# Design review: a minibinder against a DUF6504 domain-containing protein

The starting design was a 92-residue minibinder that laid one strand along a strand of its target, a DUF6504 domain-containing protein from Actinomycetota, and rested a helix against the adjoining surface. All structures and outcomes described here are model predictions, not experimental results.

Target sequence: MSKRYREPLDEVEVAAEDPTAFTWRGHRYHVLQVLGHWYEDESWWRQADGLPRHIQRTDLWRVEARNAGPTRGVYEVVRCGEDWRLDRIWD

Starting design: HRGLTVAELQARAPAILAEIVERVIAELGEQGRELADVLRQARPRIVRPSAGVVAFILDFPEGVSREDMIPLPPSVLRELNRRLRERLLALQ

Backbone model:
Amino acid sequence: MSKRYREPLDEVEVAAEDPTAFTWRGHRYHVLQVLGHWYEDESWWRQADGLPRHIQRTDLWRVEARNAGPTRGVYEVVRCGEDWRLDRIWD
Amino acid sequence: HRGLTVAELQARAPAILAEIVERVIAELGEQGRELADVLRQARPRIVRPSAGVVAFILDFPEGVSREDMIPLPPSVLRELNRRLRERLLALQ
Repeated sequence: MSKRYREPLDEVEVAAEDPTAFTWRGHRYHVLQVLGHWYEDESWWRQADGLPRHIQRTDLWRVEARNAGPTRGVYEVVRCGEDWRLDRIWD
Repeated sequence: HRGLTVAELQARAPAILAEIVERVIAELGEQGRELADVLRQARPRIVRPSAGVVAFILDFPEGVSREDMIPLPPSVLRELNRRLRERLLALQ
């Protein structure tokens, strides 16, 4: 089961080009494991008006992470351009 | 004891991952057939995020659109990562 969010993240730590920590809703999370990394080349989509649209490259990491609590969670952290966001949490 | 460098692990990882992926696809039966195209995209990346730590990451360079999220269960990804790590560390 997963829940969709789309909340910006301003404090993402990166090592070797992968996220290692982030802050979400006032809690610091530490990445225990990167389960997978997906990325897309920029793509062209036609909108309802027929005009092509460019999307910046999107990188998605599915990570296992933990805050100060006892439970590990699975998070999808997304980078688009210079912006980071939390996109999904899995139970 | 003597271990492999990150570069040596990286050189061996693709063939090992490919073998693991095909075995997992077979073990998953019908679900494996549904996931096969996505799983075969997986590419291994060996990184050192900090001193004394080596991590094994699965890259999916073909990605998915934001609207078509890959339906890989975390358990399948965790198992692939576990087997890859086990096989590569056994080379140490």

Binder L58 and F60 made backbone hydrogen bonds with target H37, while binder R45 formed a salt bridge with target D18. On the binder's fourth helix, P74 and L77 covered a hydrophobic patch including target L35, W38, V74 and W90. Each mutant was made from, and compared with, the best design at that point, called the current lead.

## 1. P49->A/I57->T/N81->R

The predicted binding call for P49->A/I57->T/N81->R was a loss. Binder I57 had rested against target D18 and V34, N81 had hydrogen-bonded to the backbone of target L35, and P49 had been peripheral. The mutant could not be placed reliably, so poorer packing by threonine and a lost asparagine bond were only possible causes.

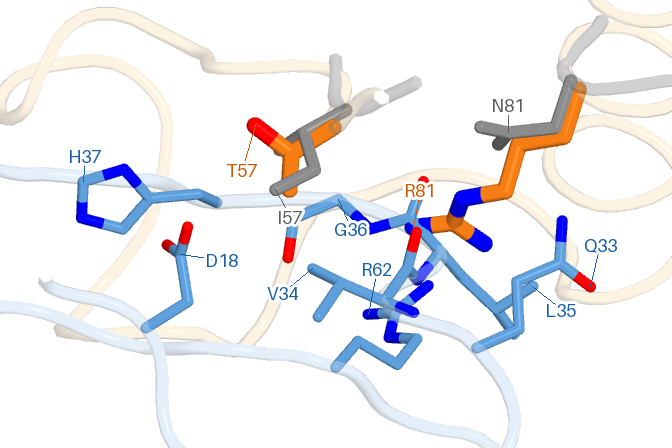
I57->T/N81->R laid onto the earlier pose near target D18, V34 and L35, with old side chains gray, new ones orange and target residues blue. The close-ups each come from a single predicted structure, whose polar contacts are dashed; only those that persist from model to model count as bonds in the text.

## 2. L58->G/D59->S/V64->E

The computed annotation for L58->G/D59->S/V64->E was affinity-reducing. Binder L58 and D59 had both hydrogen-bonded to target H37, while V64 only grazed target E40. No dependable pose emerged, but flexible glycine may have loosened the pairing strand.

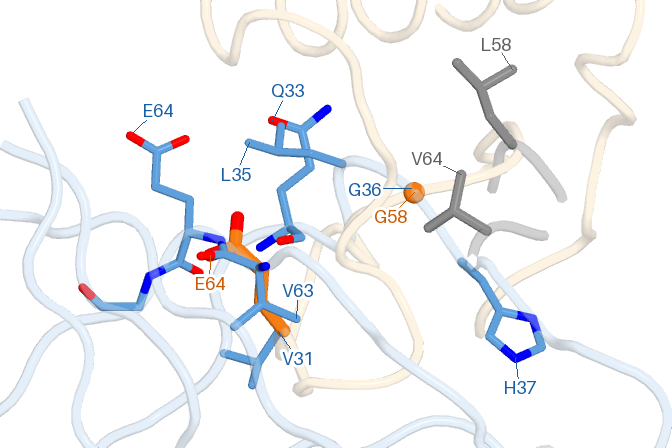
L58->G/V64->E laid onto the earlier pose near target L35, G36 and H37.

## 3. D59->N/R66->K/R78->A

Carrying D59->N/R66->K/R78->A, the binder was predicted to bind worse than the current lead. Alanine could not keep binder R78's salt bridge with target E64 or its reach across target L35. The other swaps were chemically milder, but with the pose uncertain, neither could be cleared.

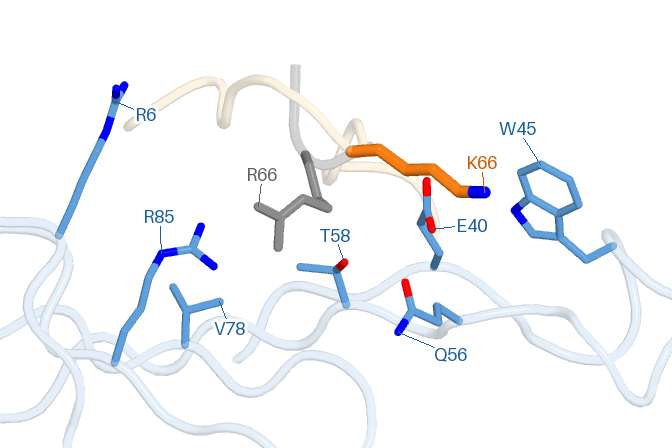
R66->K with target R6, E40, T58 and R85.

## 4. G63->N/V64->R/R66->N

For G63->N/V64->R/R66->N, the modelled call was a large loss. Binder G63 had made a backbone hydrogen bond with target Y39. Glycine permits turns that other residues resist, so the loop may have been distorted, though there was no trustworthy pose to confirm it.

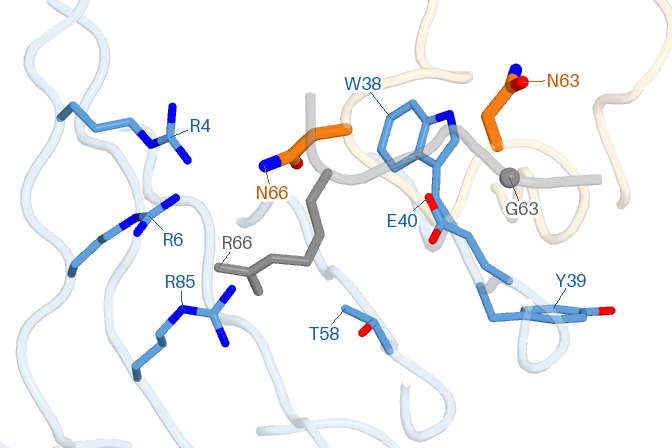
G63->N/R66->N laid onto the earlier pose near target R4, Y39 and E40.

## 5. I57->W/D59->R/F60->R

I57->W/D59->R/F60->R was annotated as affinity-enhancing in the prediction and became the current lead. The pose shifted. Binder W57 packed against and hydrogen-bonded to target Y39, leaving the isoleucine's site at target D18 and V34. Binder R60 formed a salt bridge with target E40 in place of the backbone bond to target H37, while R59 held no stable contact.

Elsewhere, binder L58 gained packing against target W38, and binder V47 left target A16. Added positive charge may have suited this acidic target, but no single swap could be credited.

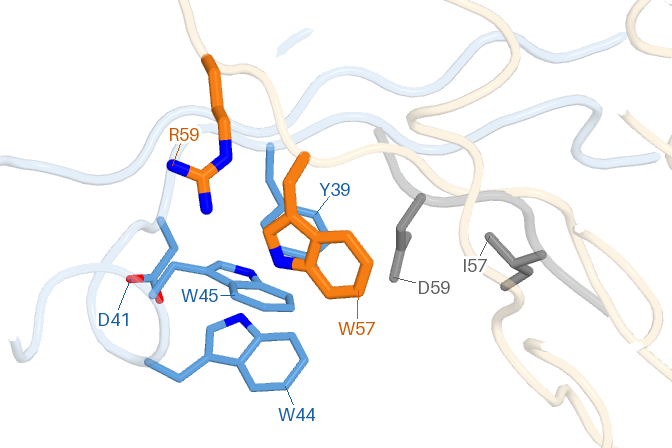
I57->W/D59->R near target Y39, D41 and W44, with the old binder laid onto the new pose.

## 6. R43->M/V54->A/R66->H

With R43->M/V54->A/R66->H, the binder was expected to bind far worse than the current lead. In that lead, binder R66 had a salt bridge with target E40, V54 had a backbone bond with target H37, and R43 had no lasting contact. The mutant's placement was unresolved, but a shorter, mostly neutral histidine would probably forfeit the salt bridge.

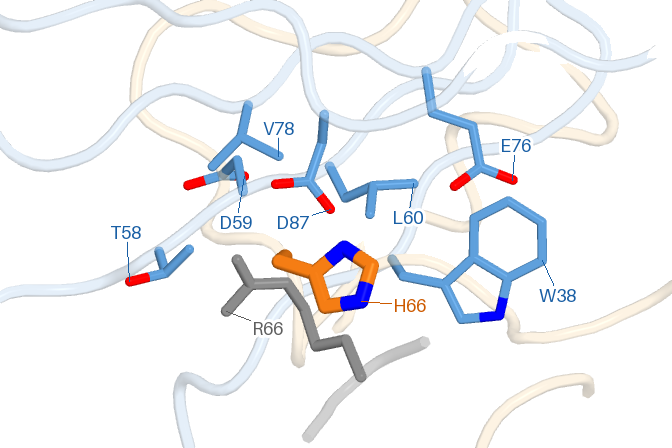
R66->H laid onto the earlier pose near target W38, L60 and D87.

## 7. F56->L/W57->V/P74->F

The predicted call for F56->L/W57->V/P74->F was a large loss. Binder F56 and W57 had lain against target W38 and Y39, respectively, and binder P74 against target V74 and W90. Removing two aromatics from the strand while adding bulk to the helix may have spoiled both fits, although no reliable pose was obtained.

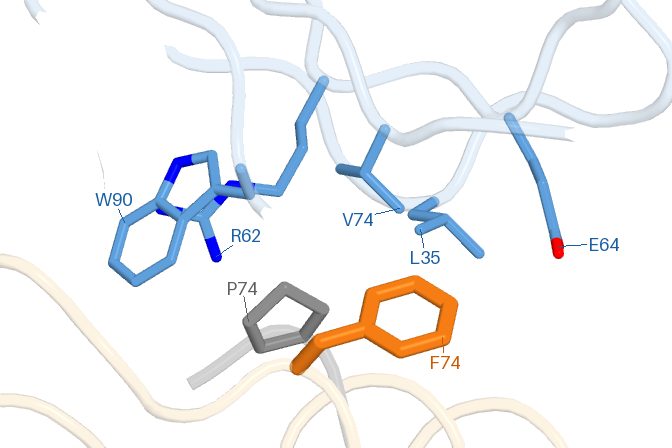
P74->F laid onto the earlier pose near target R62, V74 and W90.

## 8. R43->K/L77->P/N81->A

The computed annotation for R43->K/L77->P/N81->A was strongly affinity-reducing. Binder L77 had covered target L35 and W38, and N81 had bonded to the target L35 backbone. The complex was uncertain, but proline likely disrupted the helix, and alanine offered no side-chain hydrogen bond.

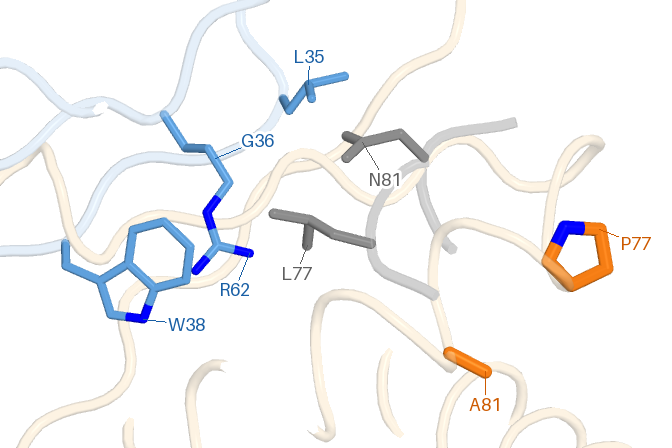
L77->P/N81->A laid onto the earlier pose near target L35, W38 and R62.

## 9. L58->P/L77->P/R78->K

Carrying L58->P/L77->P/R78->K, the binder was predicted to bind far worse than the current lead. Binder L58 had paired with the backbone of target Y39. Proline lacks an amide hydrogen, so placing it in both the pairing strand and the contact helix could explain why no clear pose formed.

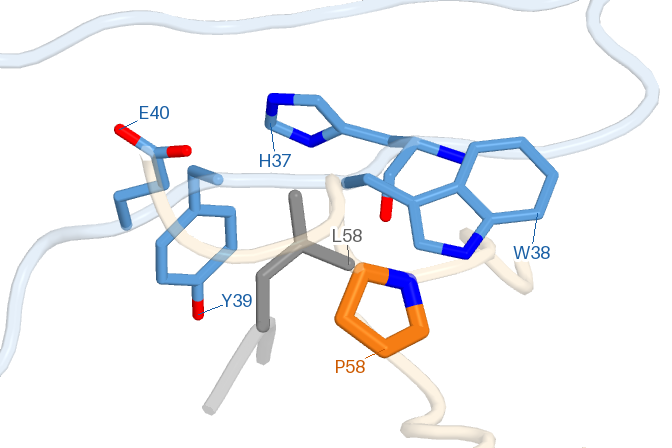
L58->P laid onto the earlier pose beside target H37, W38, Y39 and E40.

## 10. R78->K/N81->H/R85->P

The modelled call for R78->K/N81->H/R85->P was a large loss. Binder R78 and N81 had made polar contacts with target E64 and L35, whereas binder R85 only brushed target Q33 and V34. Without a dependable pose, damage to those contacts could not be separated from proline's likely strain on the helix.

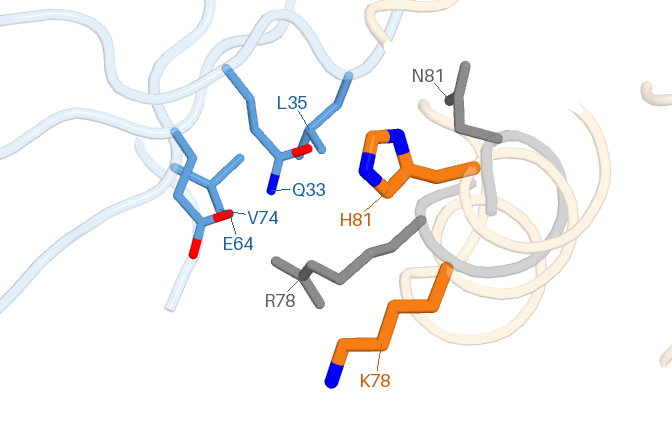
R78->K/N81->H laid onto the earlier pose near target Q33, L35 and E64.

## 11. L58->F/R60->F/R78->I

The prediction marked L58->F/R60->F/R78->I as affinity-reducing. Binder F60 and I78 packed against target W38 and L35, replacing salt bridges with target E40 and E64. As the pose shifted, binder position 58 moved its backbone pairing from target Y39 to H37, and binder N81 lost its bond to target L35. The new packing apparently did not repay those losses in this combination.

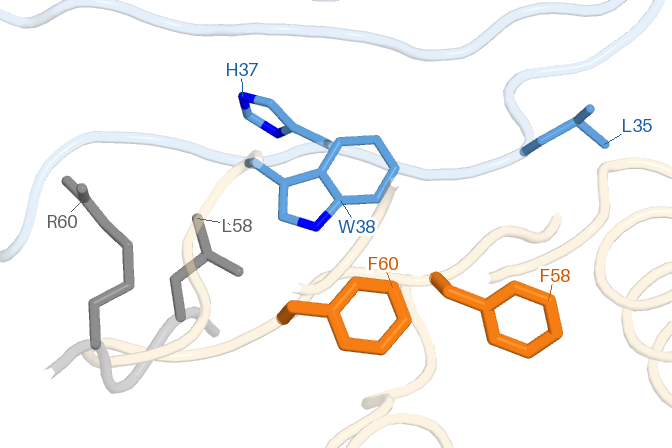
L58->F/R60->F near target L35, H37 and W38, with the old binder laid onto the new pose.

## 12. R60->K/E67->Q/P74->F

With R60->K/E67->Q/P74->F, modelled binding was far worse than the current lead's. Binder R60 had paired with target E40, and E67 had lain against target R4 and R88. As in mutant 7, P74->F accompanied an unresolved pose, suggesting little room beside target V74 and W90, though neither mutant isolated that swap.

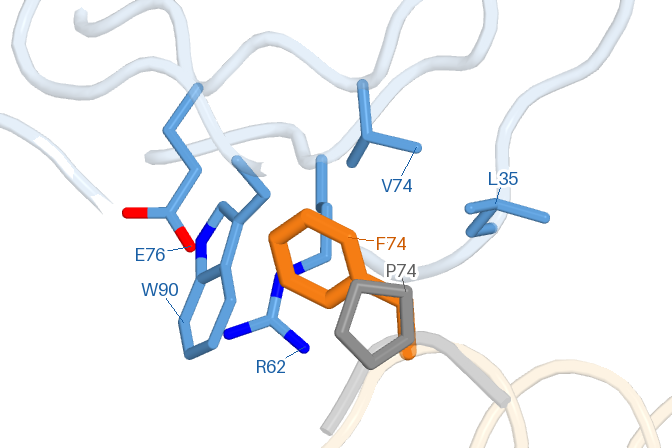
P74->F laid onto the earlier pose near target V74, E76 and W90.

## 13. V47->T/W57->I/R60->F

The predicted call for V47->T/W57->I/R60->F was a large gain, making it the current lead. The pose shifted again: binder I57 returned to target V34, and F60 regained its backbone bond with target H37. Binder M69 gained a backbone hydrogen bond to target R62, while T47 only skimmed target A16 and D18.

Restored strand pairing may have outweighed binder L58 leaving target W38 and binder E62 approaching the like-charged target D41. This lead differed from the start only by V47->T/D59->R, so its advantage over the start lay in that pair.

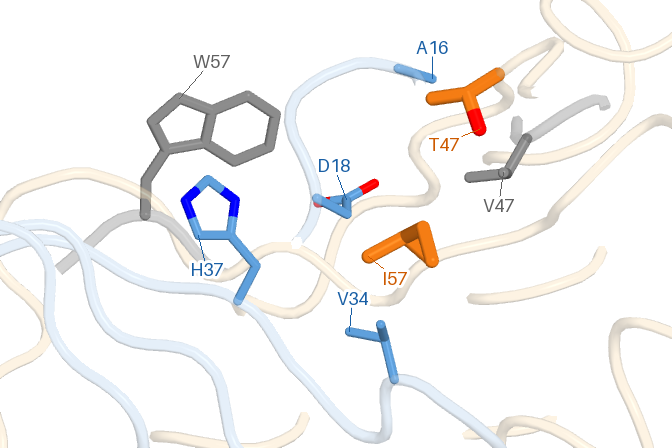
V47->T/W57->I near target A16, D18, V34 and H37, with the old binder laid onto the new pose.

## 14. Q31->E/L72->I/R78->I

The computed annotation for Q31->E/L72->I/R78->I was affinity-enhancing, and all three swaps were carried forward. Binder I78 exchanged a salt bridge for packing against target L35 and E64, I72 kept the backbone bond to target R62, and E31 had no stable contact. Binder R45 gained hydrogen bonds to target A16 and H37, as did T47 to target D18.

These bonds may have contributed. R78->I had also appeared in the losing mutant 11, so any benefit from it could depend on its companions.

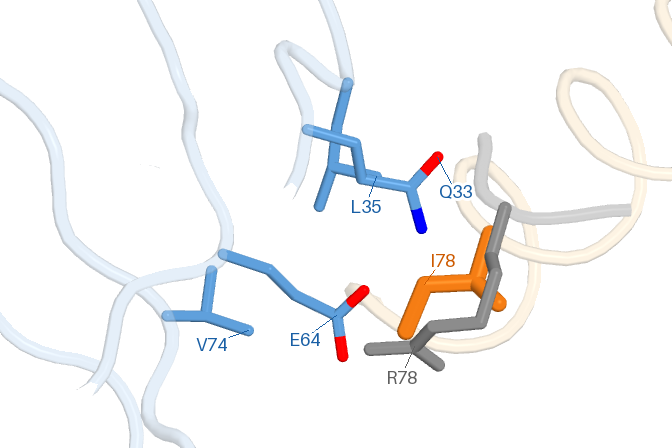
R78->I with target Q33, L35, E64 and V74.

## 15. R59->I/P74->D/I78->Y

Carrying R59->I/P74->D/I78->Y, the binder was expected to bind far worse than the current lead. Binder I59 still touched target Y39, D74 gained a salt bridge with target R62 but left W90, and Y78 hydrogen-bonded to target E64. However, the pose shifted and binder R45 and T47 lost their hydrogen bonds, which probably cost more than the new contacts supplied.

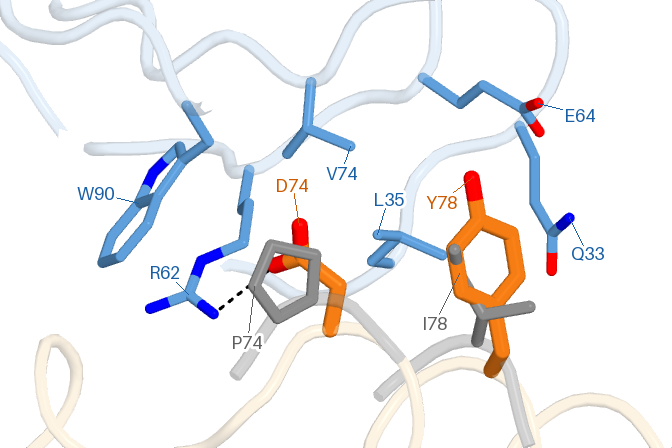
P74->D/I78->Y with target R62, E64, V74 and W90.

## 16. E62->I/I70->N/I72->W

For E62->I/I70->N/I72->W, the predicted call was a large loss. Binder E62 had sat near target D41, I70 against target R88, and I72 bonded to target R62. No convincing pose emerged, but polar asparagine or bulky tryptophan may have outweighed any relief of charge repulsion.

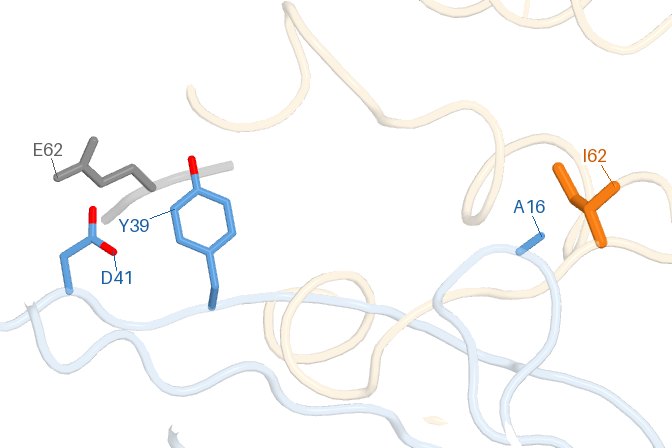
E62->I laid onto the earlier pose near target A16, Y39 and D41.

## 17. F60->I/R66->F/I70->L

The modelled annotation for F60->I/R66->F/I70->L was strongly affinity-reducing. In the current lead, binder R66 lay across target W38 and L60 and formed salt bridges with target E40 and D87. Phenylalanine could not supply that charge, a plausible cause, although the pose was uncertain and the other swaps also altered contact residues.

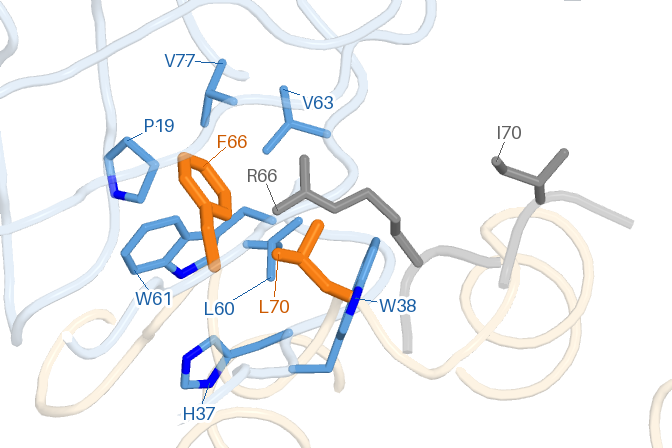
R66->F/I70->L laid onto the earlier pose near target H37, W38 and L60.

## 18. I57->V/F60->Y/R66->P

With I57->V/F60->Y/R66->P, predicted binding was far worse than the current lead's. Binder P66 kept none of arginine's contacts. The strand appeared to slip: binder V57 moved to target Y39 and D41, Y60 moved to target E40, and F56 paired with target H37. Binder T47, M69 and I70 also lost contacts, suggesting that the damage spread well beyond the swaps.

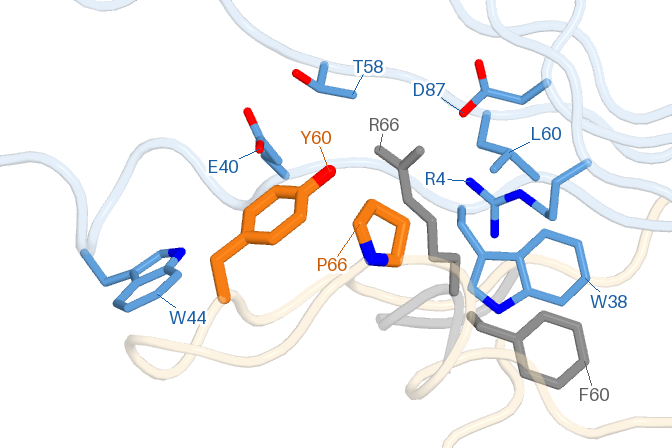
F60->Y/R66->P with target W38, E40, L60 and D87.

## 19. R45->S/I57->M/R66->M

The computed call for R45->S/I57->M/R66->M was a large loss. Between them, binder R45 and R66 had engaged target D18, E40 and D87, while I57 covered target V34. The mutant could not be positioned with confidence, but neutral replacements for both arginines probably removed important anchors.

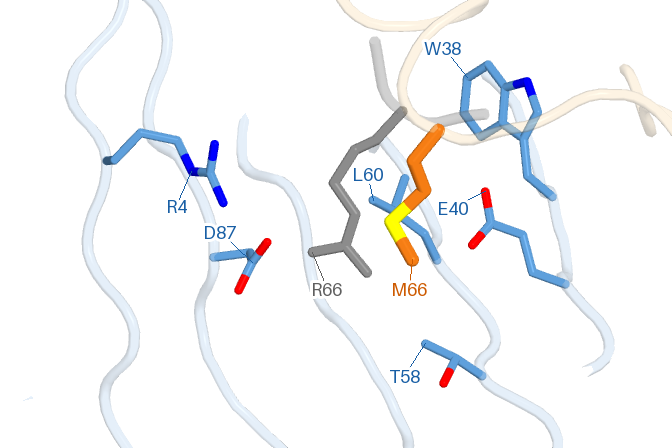
R66->M with target R4, W38, E40 and D87.

## The final design

Mutant 14 was the best overall. It carried Q31->E/V47->T/D59->R/L72->I/R78->I relative to the start and was predicted to bind far better, with a confidently modelled interface.

Final sequence: HRGLTVAELQARAPAILAEIVERVIAELGEEGRELADVLRQARPRITRPSAGVVAFILRFPEGVSREDMIPIPPSVLIELNRRLRERLLALQ

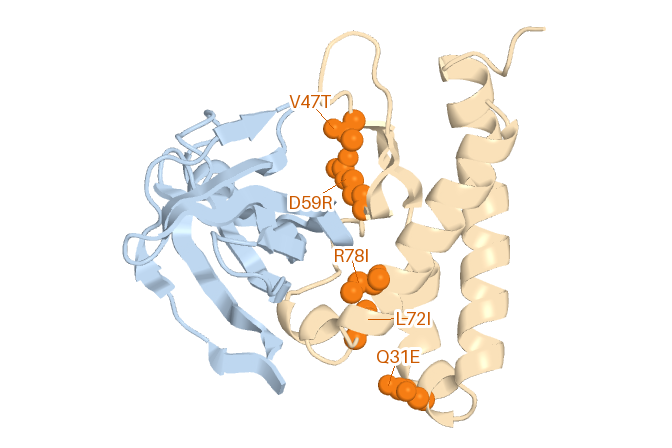
The whole final complex, with the target pale blue, the binder pale orange and side chains that differ from the start as orange spheres.

## What the target wants

The predictions favored backbone pairing from binder L58 and F60 to target H37, with an aliphatic I57 against target V34. Beside this strand, they favored a positive R45 and a small hydrogen-bonding T47 at target D18. Binder R66 supplied a long, positive side chain for target E40 and D87, and the backbones of binder M69 and I72 held target R62.

On the binder's fourth helix, the favored arrangement was a compact P74 against target V74 and W90, hydrophobic L77 and I78 over target L35, and N81 bonding to that residue's backbone.

Because swaps always came in groups, individual preferences remained inferences. The predictions disfavored mutants that put proline or glycine in the pairing strand, added proline within the contact helix, placed bulk or charge at binder position 74, or replaced binder R66. A new salt bridge was not enough when the pose shifted and other hydrogen bonds were lost.